Nanobody variants against a rubrerythrin diiron-binding domain-containing protein

Target, rubrerythrin diiron-binding domain-containing protein: MFTNNLYNLMLQAVEEHKSLWRIKDDYMQDASQSPESLAFWEKAIEDKENHIRELKVLIREELNK

Starting nanobody: ELQLVESGGGLVQAGGSLTVSCAASGRTSSIAAMGWSRQAPGKERELVAVILSGGMTIYADTVKGRFTISRDNAKNTLYLQMNSLKPEDTAMYYCAAGPPEDSYKWYWGQGTQVTVSG

Here is the predicted structure of the unmutated complex.
């Protein structure tokens, strides 16, 4: 069953993954001369990778209902 | 309008393999997710595999390790490779896609029948 919850979880995973790619491919390079900005982006990468792992678990749980 | 057409279903013996396909046409450029569902006689439709834009795949436990979902973006075609098939996998298999960015509707195809004997 495609519920709103399942849809929201999947869309969030897509958006987090797109943001992660932009940070890795572009934002880190643009921040290379700003140590504080670079540190923020490094933290953001870790946080989004964790979010994506959690979202994958939640999506799988929804598929098994 | 997004249109989905499944093909590749058929009769296969238990332990065998089969690949079903889903051709997508129309407004395909903003689909967040695609997936396969199935419905066996007398049972509710269940979603067994999804692939998100960006390539992440997620499987229901009943098919994990046996089924592989993939998408060919150049051909706008979704695949489900089904290995180690069991009689319990017998069902009508439906392709699903959802939704374009300006809609909350999921689209489904007409289905393709997979029958596993033995």
């Amino acid at each position: 069953m495609f519920t709103n919850n399942l849809y929201n979880l999947m869309l969030q995973a897509v958006e987090e993954h797109k943001s992660l790619w932009r940070i890795k491919d572009d934002y880190m390079q643009d921040a290379s001369q700003s140590p504080e900005s670079l540190a923020f982006w490094e933290k953001a990468i870790e946080d989004k990778e964790n979010h994506i792992r959690e979202l994958k678990v939640l999506i799988r749980e929804e598929l098994n209902k | 309008e997004l249109q989905l057409v499944e093909s590749g279903g058929g009769l296969v013996q238990a332990g065998g393999s089969l690949t079903v396909s889903c051709a997508a046409s129309g407004r395909t450029s903003s689909i967040a997710a695609m997936g396969w569902s199935r419905q066996a006689p007398g049972k509710e439709r269940e979603l067994v595999a999804v692939i998100l834009s960006g390539g992440m795949t997620i499987y229901a436990d009943t098919v994990k390790g046996r089924f592989t979902i993939s998408r060919d973006n150049a051909k706008n075609t979704l695949y489900l490779q089904m290995n180690s098939l069991k009689p319990e996998d017998t069902a009508m298999y439906y392709c699903a896609a959802g939704p374009p960015e300006d809609s909350y509707k999921w689209y489904w195809g007409q289905g393709t029948q997979v029958t596993v004997s033995g």

All structures and effects on binding described here were predicted by computation, not measured.

Step 1. The predicted consequence of I58→T, in CDR2 of the starting nanobody, was weakened binding. I58 had rested against target K56, I59, R60 and L63, whereas the threonine variant could not be placed reliably. A smaller, polar side chain probably covered this partly greasy patch poorly. The starting design remained the parent, the best design so far.

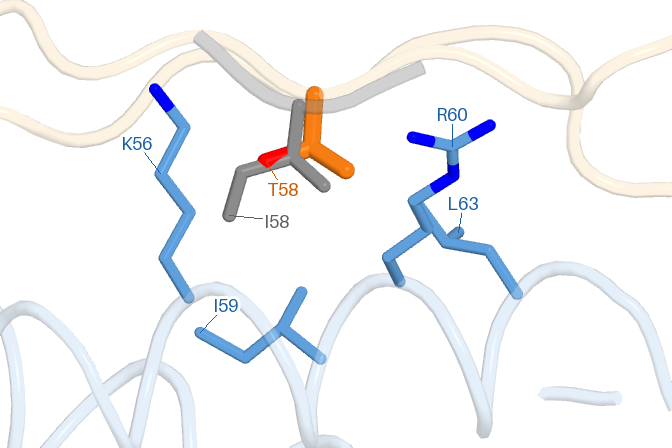
Binder I58→T, with the old side chain in gray, the new one in orange, and target K56, I59, R60 and L63 in blue. The close-ups each come from a single predicted structure, whose polar contacts are dashed; the text goes by what most predictions agree on, which may be fewer bonds.

Step 2. For I58→L, the computed effect was unfavorable for binding. No dependable model of the complex emerged, and I58 stayed. Leucine matches isoleucine in size and hydrophobicity but branches differently, which suggested that the patch around target I59 and L63 was sensitive to shape.

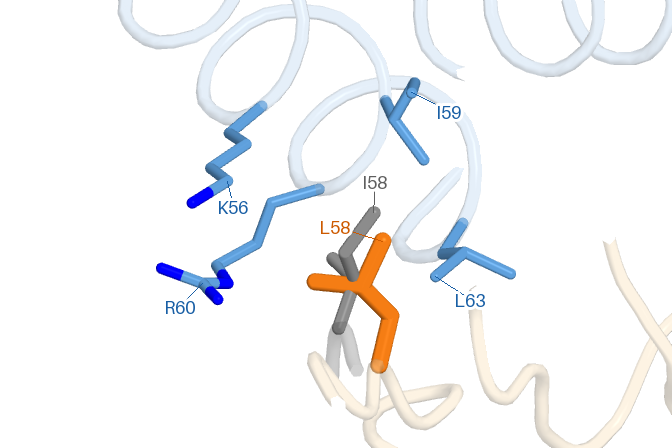
Binder I58→L beside target K56, I59, R60 and L63.

Step 3. Binding under A96→G, at the base of CDR3, was predicted to be impaired. A96 had touched target F2, and the variant's placement was uncertain. Removing the methyl group may have cost that contact or loosened the loop. The parent was unchanged.

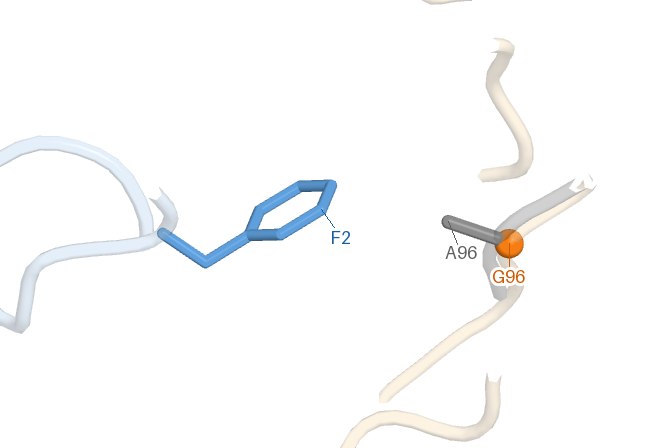
Binder A96→G, laid onto the parent's pose, with target F2.

Step 4. In the model, G54→Y in the parent's CDR2 seemed favorable to binding. Glycine had only grazed target H17, while tyrosine lay against both V14 and H17. The ring probably covered helix surface that glycine could not reach. This variant became the parent.

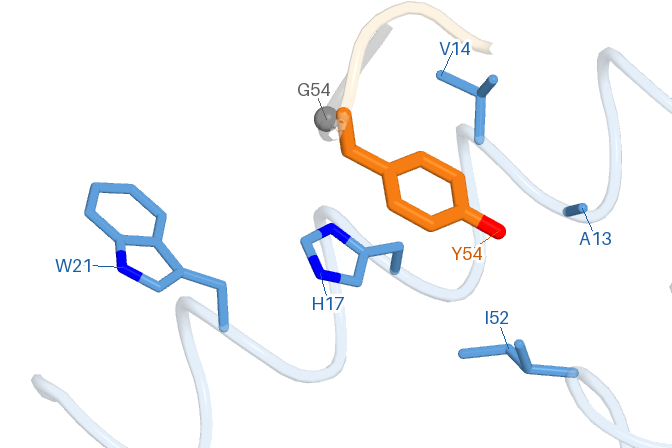
Binder G54→Y with target A13, V14, H17, W21 and I52.

Step 5. Together, S53→R in CDR2 and K105→G in CDR3 resulted in preserved predicted binding. R53 made fuller contact with target V14 than serine had, but approached the like charge of target K18. Position 105 had no lasting contact in either form. Binder E101 gained a salt bridge to K18, and binder V50 lost target F2. Gains and losses may have cancelled, and neither substitution was kept.

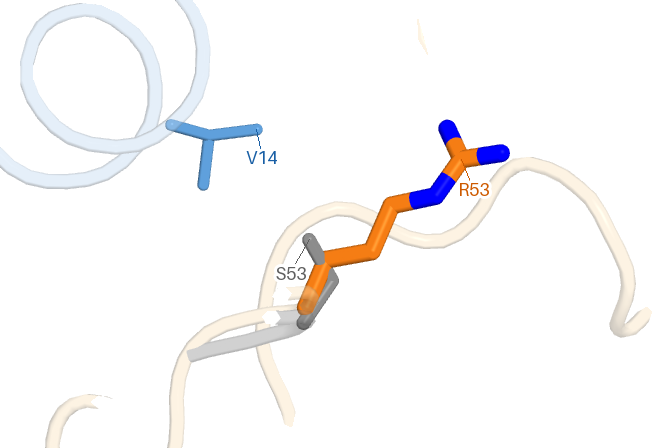
Binder S53→R beside target V14.

Step 6. The modelled effect of M56→Y, in CDR2, was unfavorable for binding. Methionine had lain along target K56, but the tyrosine variant had no trustworthy pose. A rigid ring may have fitted poorly where a flexible chain could adapt. M56 was retained.

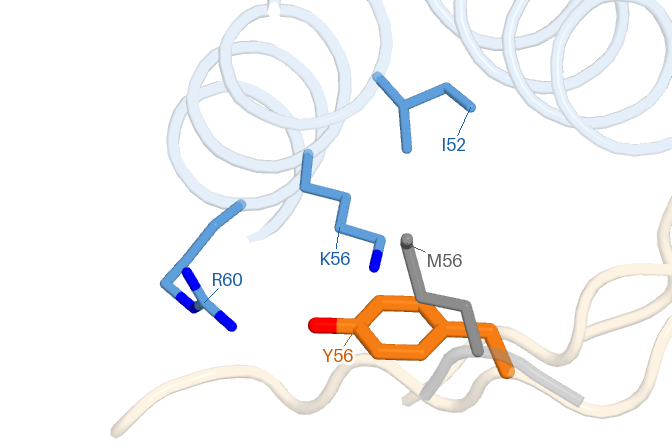
Binder M56→Y with target I52, K56 and R60.

Step 7. Under Y59→R in CDR2 and Y104→I in CDR3, predicted binding was preserved. Position 59 skimmed target R60 and L63 before and after. Y104 had contacted target Y7 and N8, hydrogen bonding to the latter, whereas I104 only brushed target N4 and Y7. The contacts did not explain why this loss was tolerated. The parent stayed as it was.

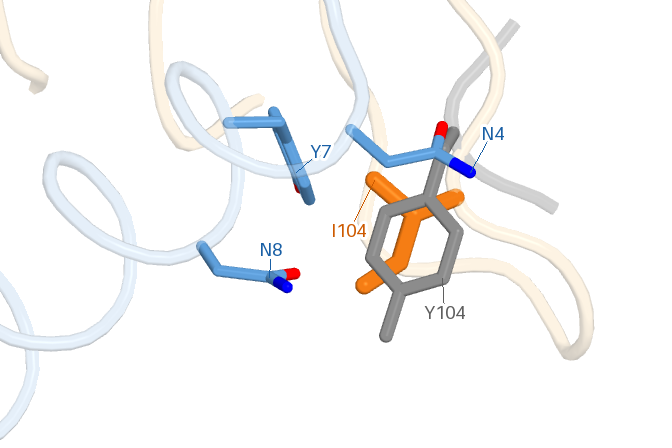
Binder Y104→I with target N4, Y7 and N8.

Step 8. Placed in the parent's CDR3, P99→F and S103→P appeared favorable to modelled binding. Position 99 kept its backbone hydrogen bond to target Y7, P103 came into light contact with Y7, and binder D102 gained a backbone hydrogen bond to it. Binder Y54 traded target V14 for K18, and binder M56 reached target H17, while binder A33 and V50 lost target M10 and F2, respectively. The loop may have settled better around Y7, though neither substitution could be credited alone. Both were carried forward.

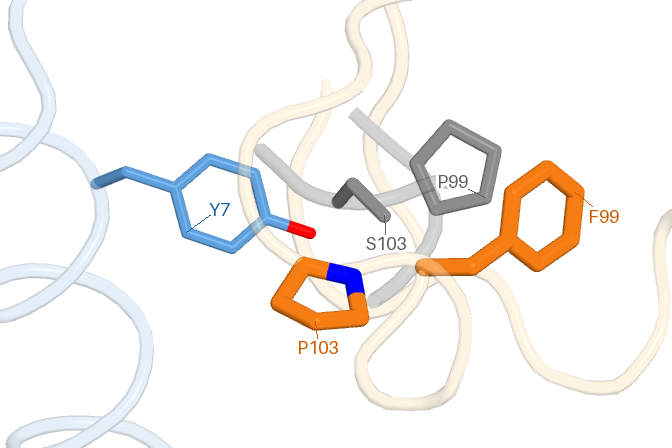
Binder P99→F and S103→P around target Y7.

Step 9. The expected consequence of Y54→D was greatly weakened binding. Tyrosine had leaned on target H17 and K18. Aspartate kept H17 and hydrogen bonded to it but lost K18, while binder P103 moved against target Y7. The new polar bond apparently could not replace a broad aromatic surface, and Y54 stayed.

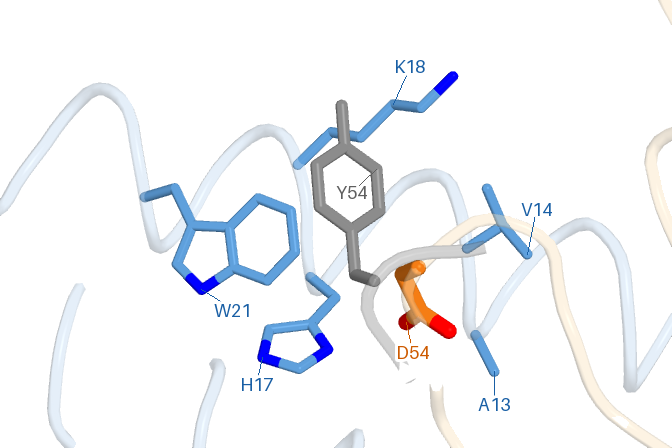
Binder Y54→D with target A13, V14, H17, K18 and W21.

Step 10. For D102→E, in CDR3, the computed effect on binding was neutral. The backbone hydrogen bond to target Y7 persisted, and binder Y54 regained target V14. Side-chain length plausibly mattered little to a contact made through the backbone. The substitution was not adopted.

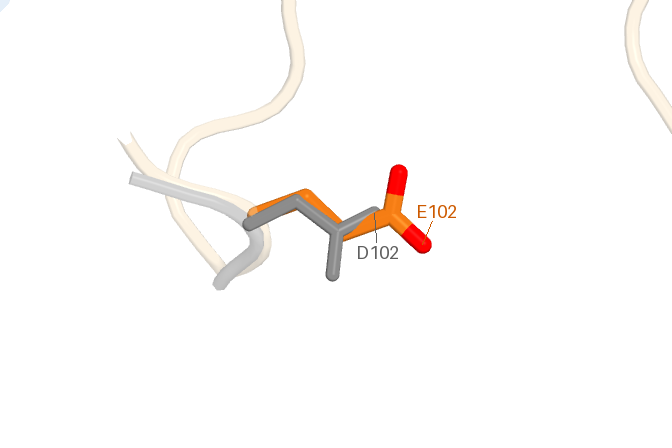
Binder D102→E, with no target residue near enough to be drawn.

Step 11. Binding under Y54→Q and I58→Y was predicted to be severely impaired. In the parent, Y54 had met target H17 and K18, and I58 the patch around target I59. The variant could not be positioned with confidence. Loss of the ring at 54, crowding at 58, or both may have been responsible. Neither substitution was kept.

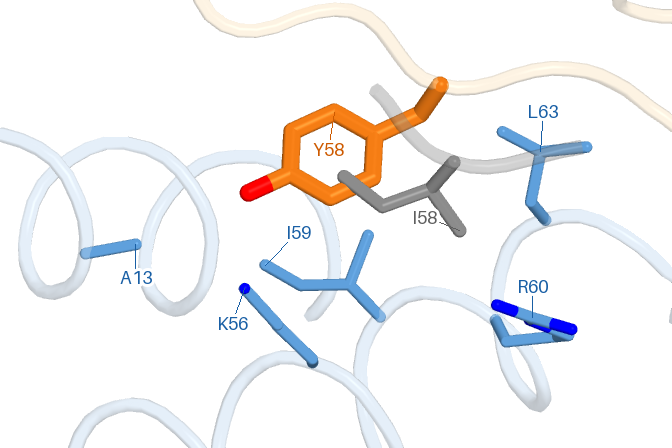
Binder I58→Y with target A13, K56, I59, R60 and L63.

Step 12. In the parent's CDR2, L52→D seemed unfavorable to predicted binding. Leucine had spanned target M10 and V14, while aspartate reached only V14. Binder W106 also lost M10, although binder A33, Y54 and M56 picked up target M10, V14 and A13, respectively. Placing a charge against this hydrophobic surface was the likely cost. L52 remained.

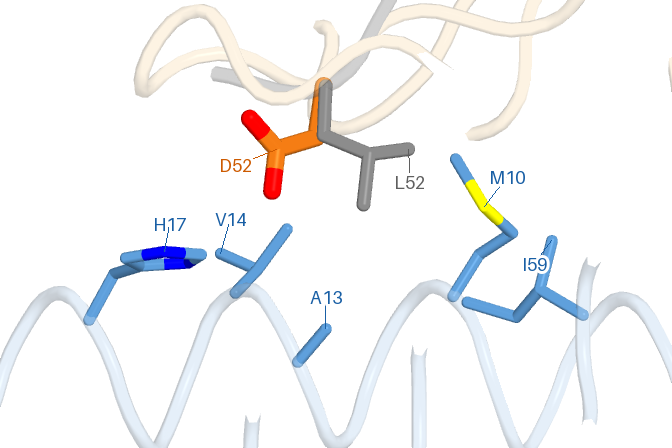
Binder L52→D with target M10, A13, V14, H17 and I59.

Step 13. Combining V50→Y and Y54→E in CDR2 led to much weaker predicted binding. V50 had sat against target M10 and L63, and Y54 against target H17 and K18, but no reliable arrangement was found for the variant. Extra bulk at 50 or an acid replacing the ring at 54 could each have contributed. The pair was dropped.

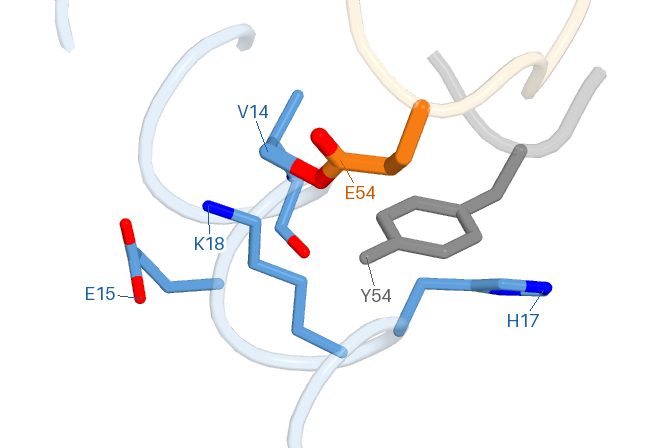
Binder Y54→E with target V14, E15, H17 and K18.

Step 14. The modelled effect of S53→N was neutral for binding. Asparagine settled against target V14, which serine had hardly reached. That extra contact apparently added little, and the parent kept S53.

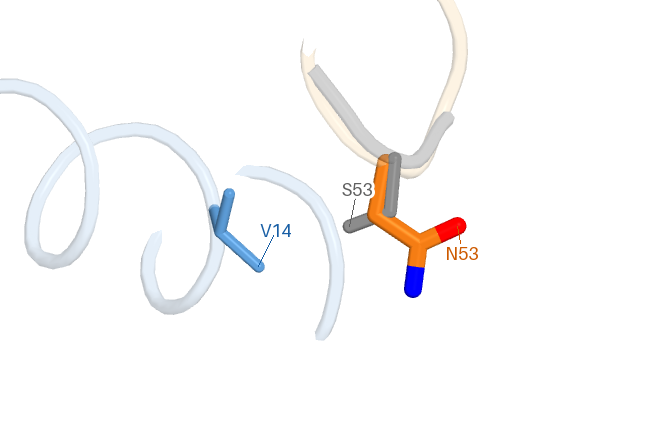
Binder S53→N beside target V14.

Step 15. Under Y59→R in CDR2 and G98→D in CDR3, expected binding was strongly impaired. Y59 had lightly touched target R60 and L63, and G98 had grazed target Y7. The variant's pose was unresolved. Since Y59→R had been tolerated in step 7, a charge beside the Y7 ring was the likelier cause, though neither substitution was tested alone. The parent was retained.

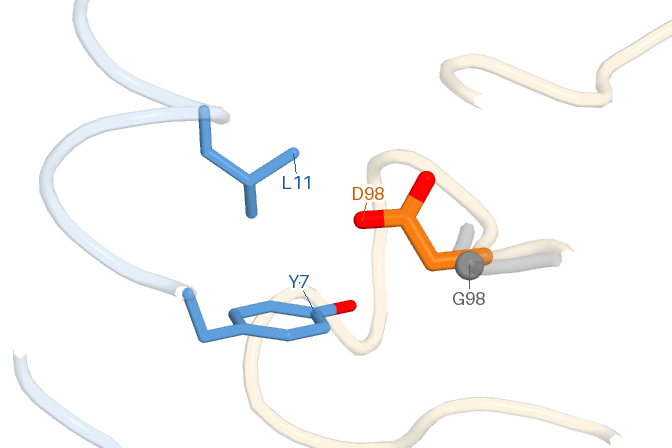
Binder G98→D, laid onto the parent's pose, with target Y7 and L11.

Step 16. Placed alone in the parent, S53→R seemed inconsequential for computed binding. Arginine again made closer contact than serine with target V14, which binder Y54 also regained. As with asparagine, more contact from position 53 brought no evident benefit, and the substitution was left out.

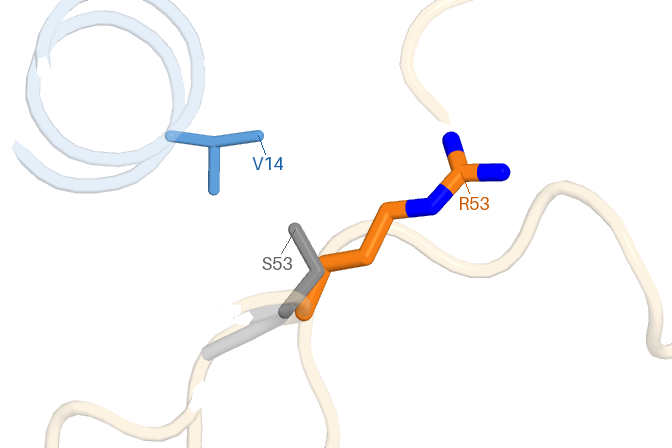
Binder S53→R next to target V14.

Step 17. The predicted consequence of Y104→F was weakened binding. Phenylalanine kept the contacts with target N4 and Y7 but lost target N8, including the hydrogen bond. The hydroxyl therefore seemed useful in this parent, although step 7 had tolerated isoleucine here alongside Y59→R, before the CDR3 changes of step 8. Y104 stayed.

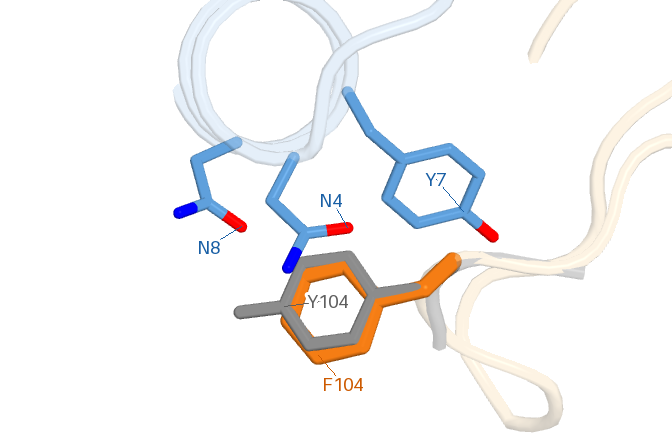
Binder Y104→F with target N4, Y7 and N8.

Step 18. For G98→I, in CDR3, the computed effect was favorable for binding. Glycine had scarcely met target Y7, whereas isoleucine nestled against both Y7 and M10. Binder S37, Y54 and W106 also gained target F2, V14 and L6, respectively. The hydrophobic side chain probably filled space that glycine had left open. The substitution was kept.

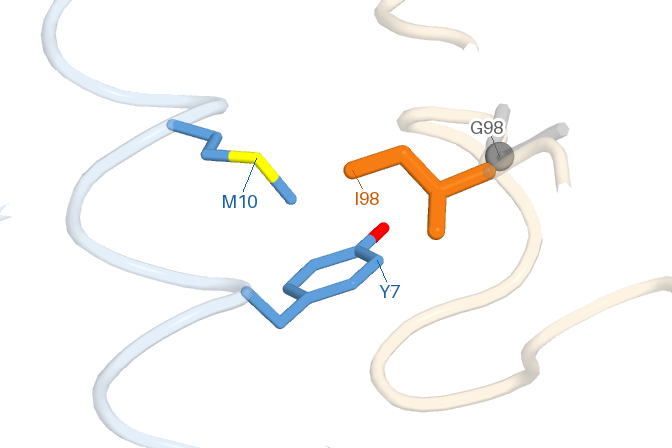
Binder G98→I with target Y7 and M10.

The best design overall carried G54→Y, G98→I, P99→F and S103→P, and was predicted to bind far better than the start, with a confidently modelled interface.

Final nanobody: ELQLVESGGGLVQAGGSLTVSCAASGRTSSIAAMGWSRQAPGKERELVAVILSYGMTIYADTVKGRFTISRDNAKNTLYLQMNSLKPEDTAMYYCAAIFPEDPYKWYWGQGTQVTVSG

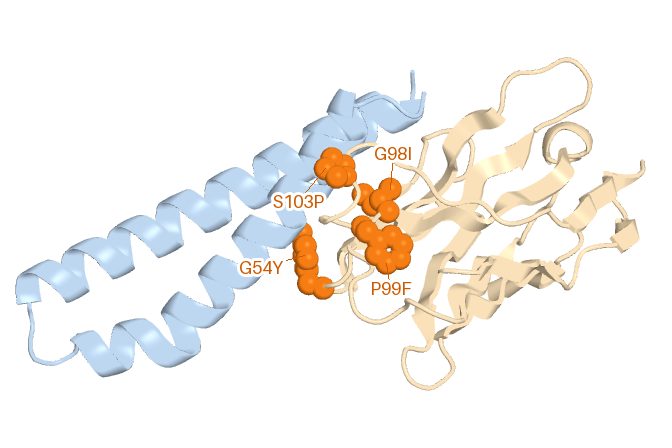
The final complex, with the target in pale blue, the binder in pale orange, and side chains differing from the start as orange spheres.

The predictions favored a binder that covered the target's helices with well-fitted hydrophobic side chains. In CDR2, this meant isoleucine at 58 against target K56, I59, R60 and L63, flexible methionine at 56, leucine at 52 over target M10 and V14, and tyrosine at 54 beside target V14 and H17. Binder V50 bridged target M10 and L63.

In CDR3, they favored isoleucine at 98 against target Y7 and M10, the F99 and P103 pair with backbone hydrogen bonds from the loop to Y7, tyrosine over phenylalanine at 104, and alanine over glycine at 96. Binder W106 and framework L47 and W108 surrounded target F2, and framework D61 made polar bonds to target R60 and N64, though none of these was varied.

Binder positions 53 and 102 accepted the changes tried without gain. The predictions argued against aspartate at 52 or 54, and probably at 98, against tyrosine at 56, and against even a conservative replacement of I58. Tyrosine at 50 or 58 was also suspect, but each was seen only alongside the loss of Y54.